# Side-chain changes in a nanobody against ribosomal protein L7AE

The target is the LSU ribosomal protein L7AE from Clostridium.

Target sequence: MKDRFISFLGITKKAGKVIEGYNKCEEALKKNSCYLIIVSQETSSNTKEKFERISNNKNIPMIVAYTSKDLSYALGKEGLNIIGIKDKSMANRLLQLWNGS

Starting nanobody, numbered sequentially along the chain: EVQLVESGGGVVQPGRSLRLSCAASGFAVSTGAMHWVRQAPGKGLEWIGNIFPNGMTLYNPSLKSLVTISRDDSTNTLYLQMNSLRAEDTAIYYCARQTGYVYTGGFDPRLDSWGKGTLVTVSS

In silico complex, binder last:
């Protein structure tokens, strides 16, 4: 877990800017209080499709990446598949790291 | 009807700066991610960068220091500022609107509406 994206996700969590879990992320997306969604690779197709529809309707970027284990380790909480970022600048930094910049 | 019209291209000397415009109609540029893409003679498409509705920008890492994307919502216009132009920046420059916001294999935006492009020639 030496990935710069994963490392910055941990920093984002320490800053109190991470939303964790299906229900909280769905609510945050619908209230426009989320700037980036990260969904684990092993999330079910039905769940991916639901967040994909919300993401596309709200024009909010959604990254499908990492295992649940990787995300859970980075955030110190087991069983995480859906993560939201509620700070604009930190979401931008994560997207820049995802893009390779 | 969605339309995108690029302008501001032309012949420019190396080392100079140039600002391209993309006038949009049929939708508001603030409602979706907008992109700049270029194609040099005999080459494939090269993504330059984008701007999201909330104002966040992303750039091709190889071009990040040379370009700036901005948007004026009151005129419904997207801009590309290019600095320190080089001969390899000779290309047709396109603006495009993004439709899909899900990324699975890296950054691969889906672009559904394109302008006709504006030619920039960097020549001494």

All structures and effects on binding described here are computed, and none has been tested by experiment.

## Step 1: Tyr103 to His

Changing Tyr103 to His in the nanobody's CDR3 loop is expected to hurt badly. The tyrosine rests against target Pro61 and forms backbone hydrogen bonds with target Met62 and Val64. Histidine, smaller and more polar, may support that arrangement less well, though the variant cannot be placed reliably.

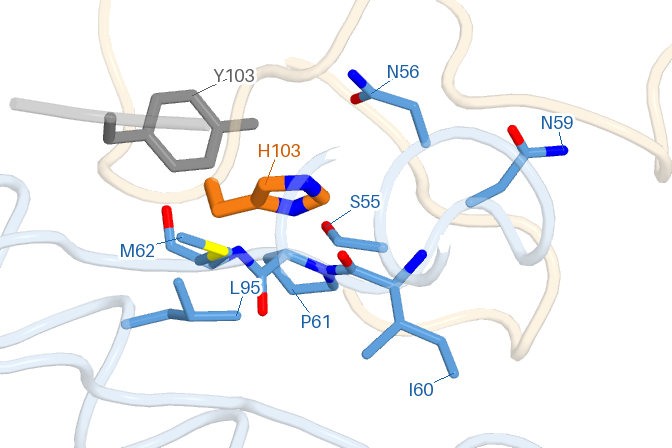
Tyr103 to His, overlaid on the earlier pose near target Pro61 and Met62, with the old side chain gray, the new one orange and target residues blue. The close-ups each come from a single predicted structure, whose polar contacts are dashed; only those that persist from model to model count as bonds in the text.

## Step 2: Leu58 to Thr

Leu58 to Thr in CDR2 makes binding far less likely, by the model. Leucine lies against Leu95 and Gln96 on a target helix. No dependable complex emerges with threonine, which is probably too short and polar to cover that patch.

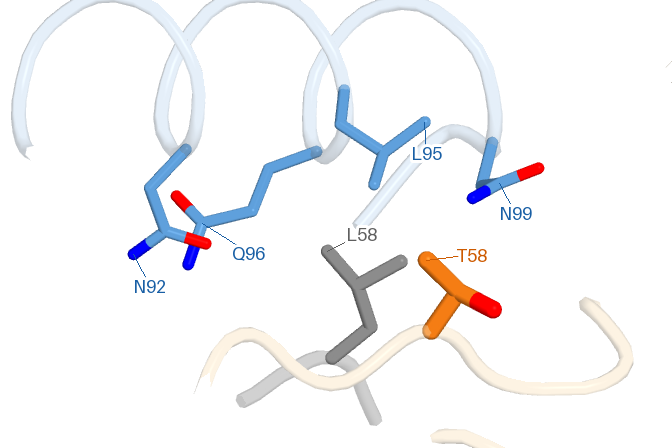
Leu58 to Thr beside target Leu95 and Gln96.

## Step 3: Thr104 to Val and Phe107 to Val

Together, Thr104 to Val and Phe107 to Val in CDR3 are expected to hurt greatly. Thr104 meets target Val64, while Phe107 grazes target Trp98 and Asn99. The variant loses a hydroxyl and an aromatic ring, but its placement is uncertain and neither loss can be singled out.

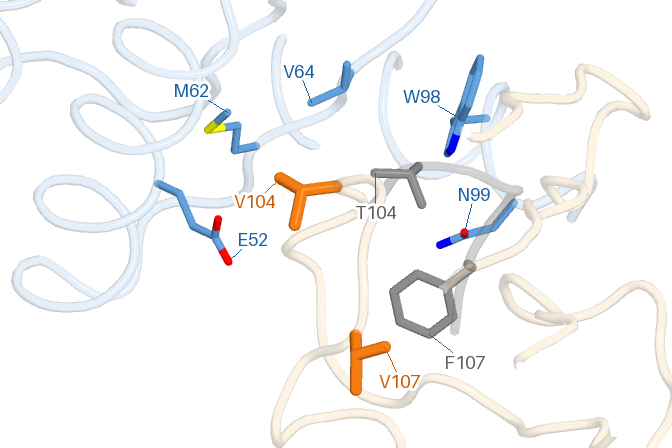
Thr104 to Val and Phe107 to Val near target Val64, Trp98 and Asn99.

## Step 4: Thr99 to Tyr

With Thr99 to Tyr in CDR3, the model finds the nanobody less likely to bind. Thr99 has no consistent target contact and the variant has no clear pose, so contacts do not explain the result.

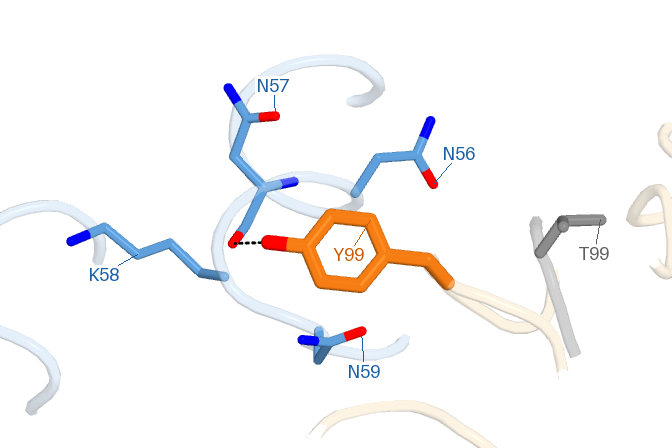
Thr99 to Tyr, with target Asn56 through Asn59.

## Step 5: Tyr59 to Gln and Gly100 to Leu

Pairing Tyr59 to Gln in CDR2 with Gly100 to Leu in CDR3 is expected to hurt severely. Beforehand, Tyr59 makes a backbone hydrogen bond to target Asn99, and Gly100 skims target Asn56. Leucine might crowd the loop, but the new geometry is unresolved and either change could be responsible.

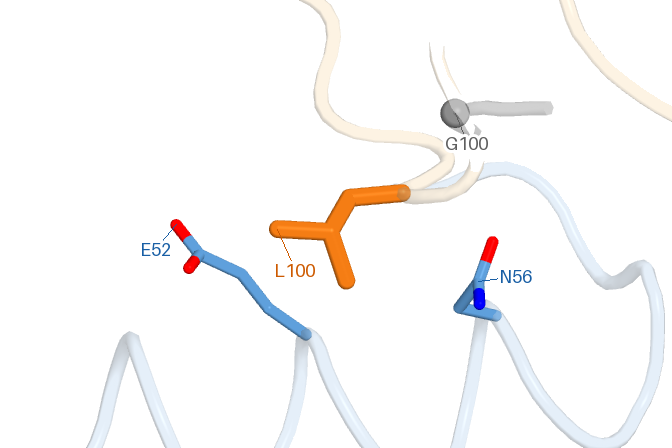
Gly100 to Leu near target Glu52 and Asn56.

## Step 6: Leu58 to Ser

By the model, Leu58 to Ser leaves the nanobody much less likely to bind. Serine offers target Leu95 and Gln96 even less nonpolar surface than threonine, and again no reliable pose results. Both changes suggest that this position needs a substantial hydrophobic side chain.

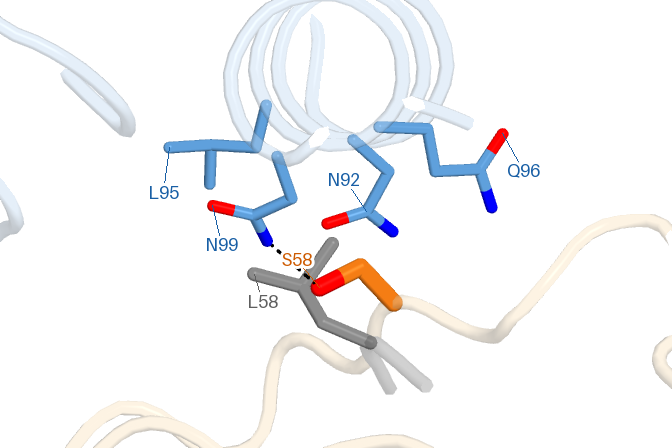
Leu58 to Ser beside target Leu95 and Gln96.

## Step 7: Val102 to Thr

Val102 to Thr in CDR3 is expected to hurt. Valine sits against target Glu52 and Met62, whereas threonine's contacts are uncertain. The two side chains have nearly the same shape, so the cost plausibly comes from partly burying a hydroxyl in place of a methyl group.

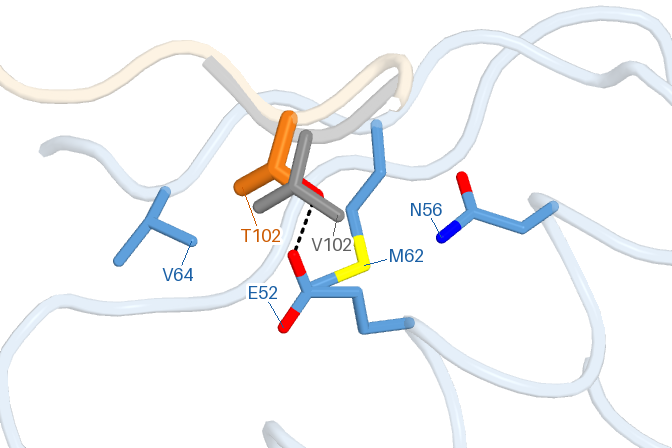
Val102 to Thr next to target Glu52 and Met62.

## Step 8: Gly106 to Val

Binding becomes less likely in the model when CDR3 carries Gly106 to Val. Glycine only brushes target Trp98, and the variant finds no convincing placement. The loop may need glycine's small size or backbone freedom.

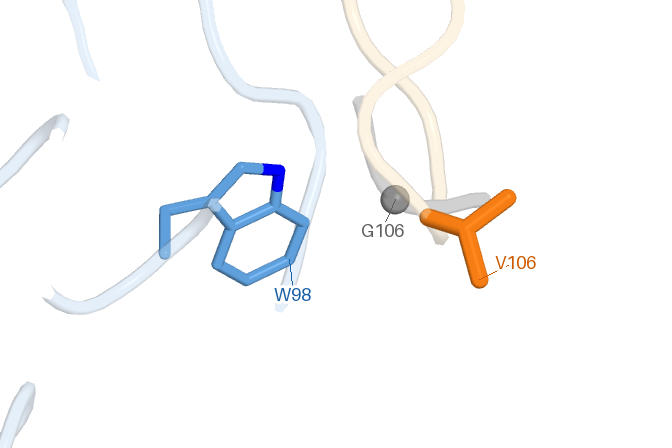
Gly106 to Val near target Trp98.

## Step 9: Met56 to Thr and Tyr59 to Leu

The CDR2 changes Met56 to Thr and Tyr59 to Leu are jointly expected to hurt. Met56 reaches target Lys88 and Asn92, and Tyr59 has its backbone bond to target Asn99. Threonine may lack the reach, but the pose is doubtful and the effects cannot be separated. The starting sequence remains the working design.

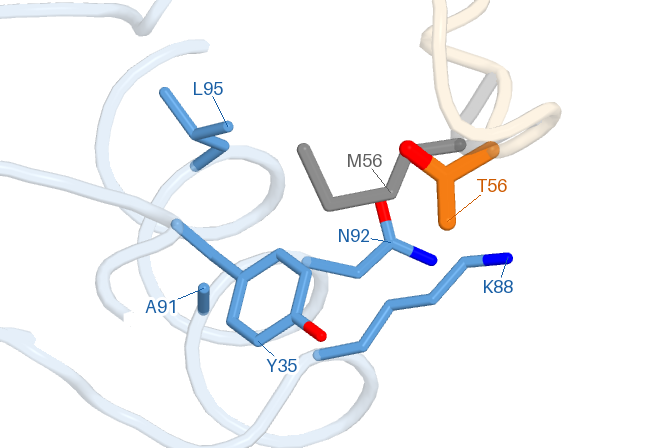
Met56 to Thr, overlaid on the earlier pose near target Lys88 and Asn92.

## Step 10: Phe52 to Tyr

Phe52 to Tyr in CDR2 is expected to help, and it enters the working design. Phenylalanine leans on target Pro61; tyrosine keeps that contact and also reaches target Leu95. The added hydroxyl lengthens the side chain while preserving the ring, which seems to fill this space better.

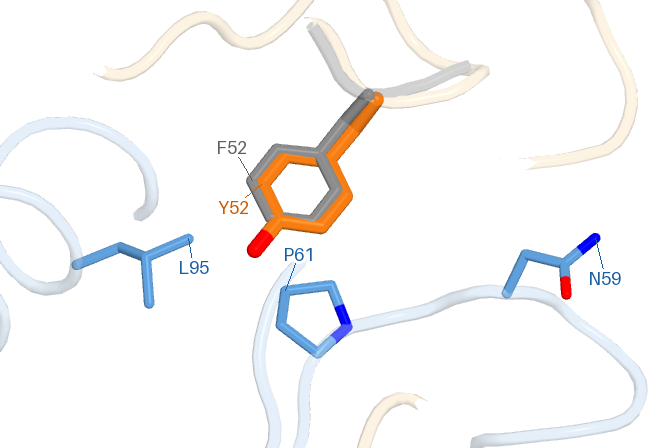
Phe52 to Tyr beside target Pro61 and Leu95.

## Step 11: Tyr59 to Gln

On its own, Tyr59 to Gln makes the nanobody far less likely to bind, by the model. In the working design, Tyr59's backbone hydrogen bond now goes to target Gln96. Glutamine could make the same bond, yet gives no trustworthy pose, so that contact does not account for the drop.

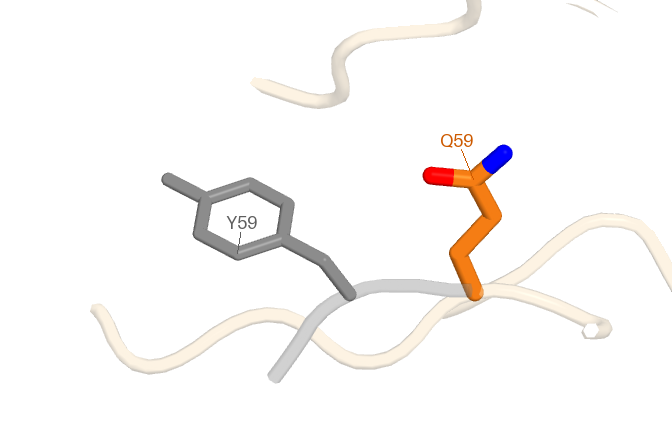
Tyr59 to Gln, with no target residue near enough to be drawn.

## Step 12: Thr104 to Gly

Trimming Thr104 to Gly is expected to hurt. Threonine's close contact with target Val64 gives way to glancing contacts with target Val64 and Trp98. Elsewhere in CDR3, Gly105 gains a backbone hydrogen bond with target Val64, and Phe107 shifts from target Asn99 to Glu52. These gains apparently do not repay the losses, so Thr104 stays.

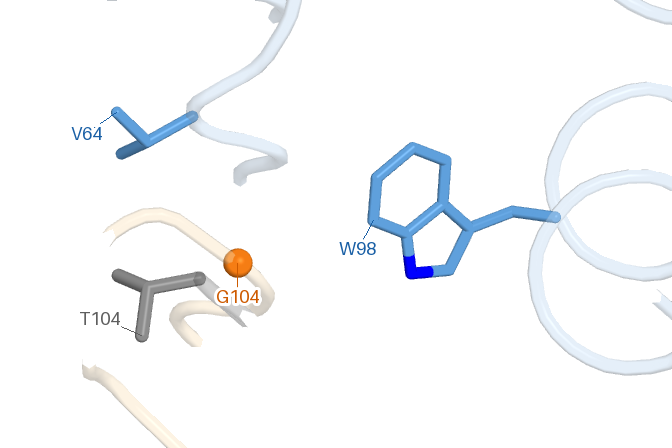
Thr104 to Gly near target Val64 and Trp98.

## Step 13: Tyr103 to His and Gly106 to Asp

Combining Tyr103 to His with Gly106 to Asp makes binding much less likely, by the model. His103 keeps the backbone bonds with target Met62 and Val64 but loses target Pro61, while Asp106, like glycine, hardly meets target Trp98.

Hydrogen bonds appear from Tyr101 to target Asn59 and from Gly105 to target Trp98, and Thr31 loses its bond to target Asn59. Step 1 suggests that histidine could explain much of the penalty, although aspartate may contribute.

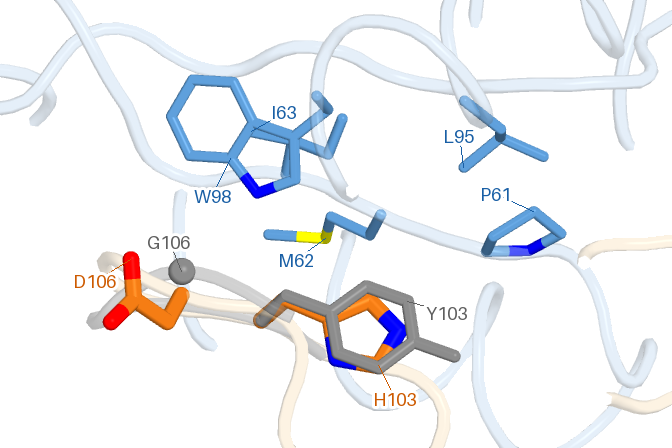
Tyr103 to His and Gly106 to Asp near target Pro61, Met62 and Trp98.

## Step 14: Asn54 to Lys

Asn54 to Lys in CDR2 makes the nanobody more likely to bind, by the model, and is carried forward. Asparagine contacts target Tyr35 and Lys88, with a backbone hydrogen bond to the latter. Lysine keeps target Tyr35, reaches target Ile60 and hydrogen-bonds to the backbone of target Asn32. Its long chain and terminal amine seem to suit these loops, even though both it and nanobody Met56 give up target Lys88.

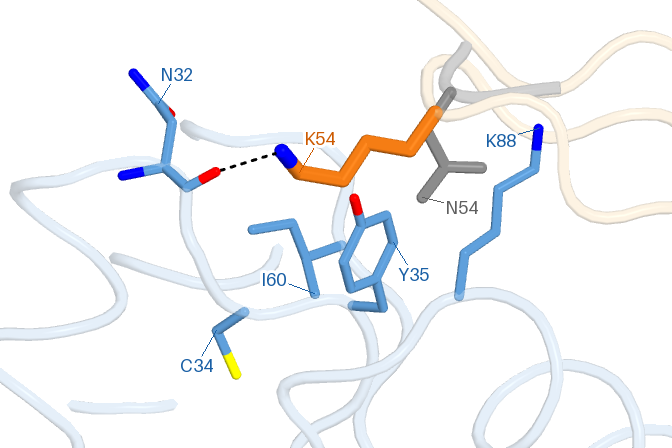
Asn54 to Lys among target Asn32, Tyr35, Ile60 and Lys88.

## Step 15: Met56 to Asp

Met56 to Asp is expected to hurt sharply. Methionine now nestles among target Tyr35, Pro61, Ala91, Asn92 and Leu95, a largely nonpolar surface. The variant has no secure pose, plausibly because a short, charged side chain fills little of that space and is costly to pull out of water.

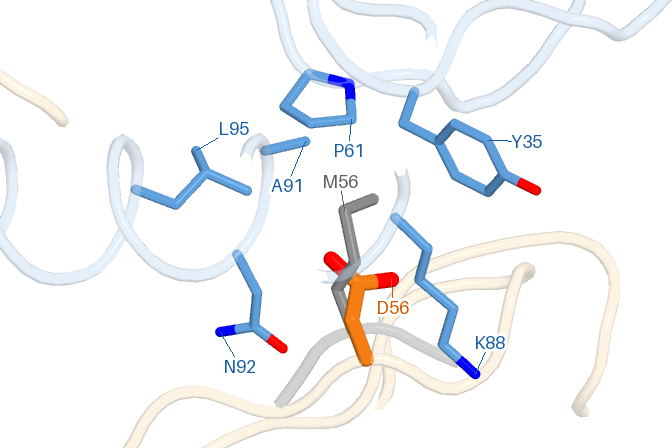
Met56 to Asp, overlaid on the earlier pose near target Tyr35, Pro61 and Leu95.

## Step 16: Met56 to Gln

The model rates binding far less likely with Met56 to Gln. Glutamine lies against target Lys88 and Asn92, losing methionine's contacts with target Tyr35, Pro61, Ala91 and Leu95. Nanobody Lys54 also loses target Ile60. Since glutamine is about as long as methionine, hydrophobic character appears to matter here.

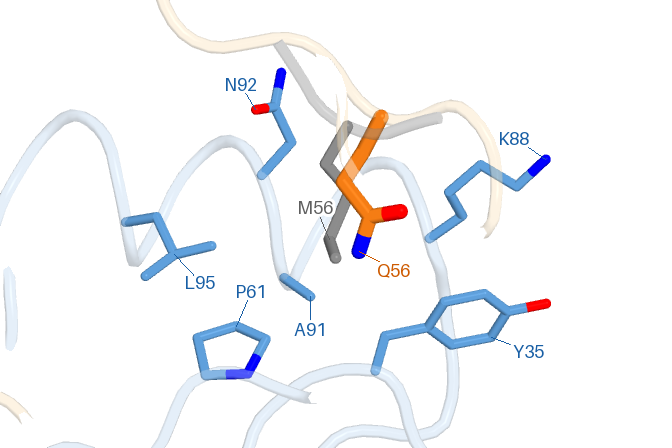
Met56 to Gln among target Tyr35, Lys88, Asn92 and Leu95.

## Step 17: Tyr101 to Ile and Phe107 to Val

Tyr101 to Ile plus Phe107 to Val is expected to hurt considerably. Tyr101 lies along target Asn59 and Ile60 and makes backbone hydrogen bonds with target Asn56 and Met62, while Phe107 rests on target Asn99. Losing both CDR3 rings probably removes useful surface, but the variant's placement is unreliable and neither change is isolated.

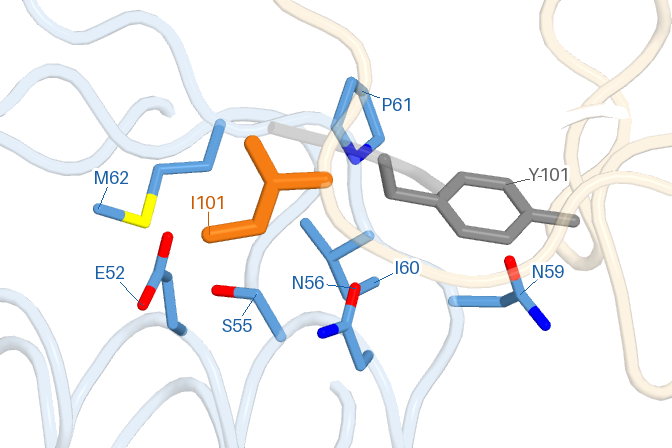
Tyr101 to Ile near target Asn56, Asn59, Ile60 and Met62.

## Step 18: Gly32 to Tyr and Tyr59 to Gln

Gly32 to Tyr in CDR1, together with Tyr59 to Gln, is expected to help, and both join the working design. Position 32 only grazes target Asn59 before and after. Tyr59 by now has just faint contact with target Gln96 and Asn99, whereas Gln59 makes backbone hydrogen bonds to both. Nanobody Met56 trades target Ala91 for Lys88.

Tyr59 to Gln alone is strongly disfavored in step 11, so its effect seems to depend on context, perhaps Tyr32, Lys54 or both. The credit belongs to the pair of changes.

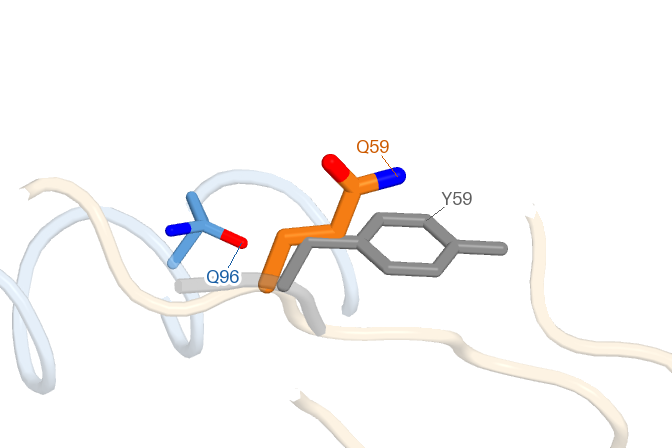
Tyr59 to Gln beside target Gln96.

## The resulting design

The best design overall carries Gly32 to Tyr, Phe52 to Tyr, Asn54 to Lys and Tyr59 to Gln. By the model, it is far more likely to bind than the start, and its interface is predicted with confidence.

Final sequence: EVQLVESGGGVVQPGRSLRLSCAASGFAVSTYAMHWVRQAPGKGLEWIGNIYPKGMTLQNPSLKSLVTISRDDSTNTLYLQMNSLRAEDTAIYYCARQTGYVYTGGFDPRLDSWGKGTLVTVSS

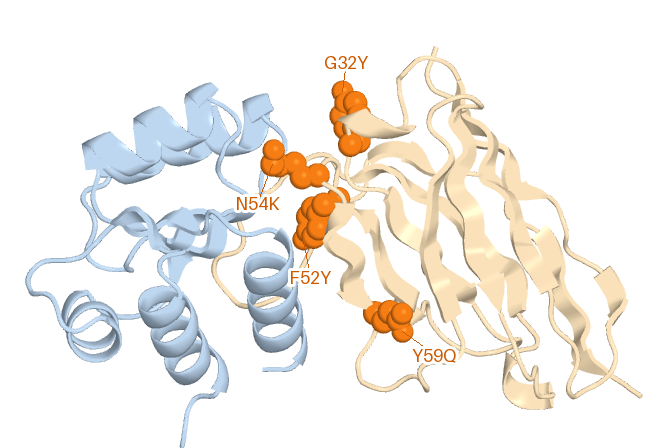
The whole final complex, with the target pale blue, the nanobody pale orange and side chains that differ from the start as orange spheres.

## What this target wants from a binder

The predictions favor a CDR3 whose backbone, at positions 101 and 103, pairs with the target strand containing Met62 and Val64. They prefer tyrosine over histidine at 103, nonpolar valine at 102, threonine at 99 and 104, and glycine at 106. The rings of Tyr101 and Phe107 look worth keeping, though that evidence comes only from paired changes.

In CDR2, the predictions favor hydrophobic Met56 and Leu58 against the target helix bearing Asn92, Leu95 and Gln96. They also favor Tyr52 spanning target Pro61 and Leu95, and the long donor Lys54 reaching the backbone of target Asn32. Gln59 is favored only in the design that also has Tyr32 and Lys54.

The clearest thing to avoid, by the model, is a polar or charged replacement at nanobody position 56 or 58, even one of similar length.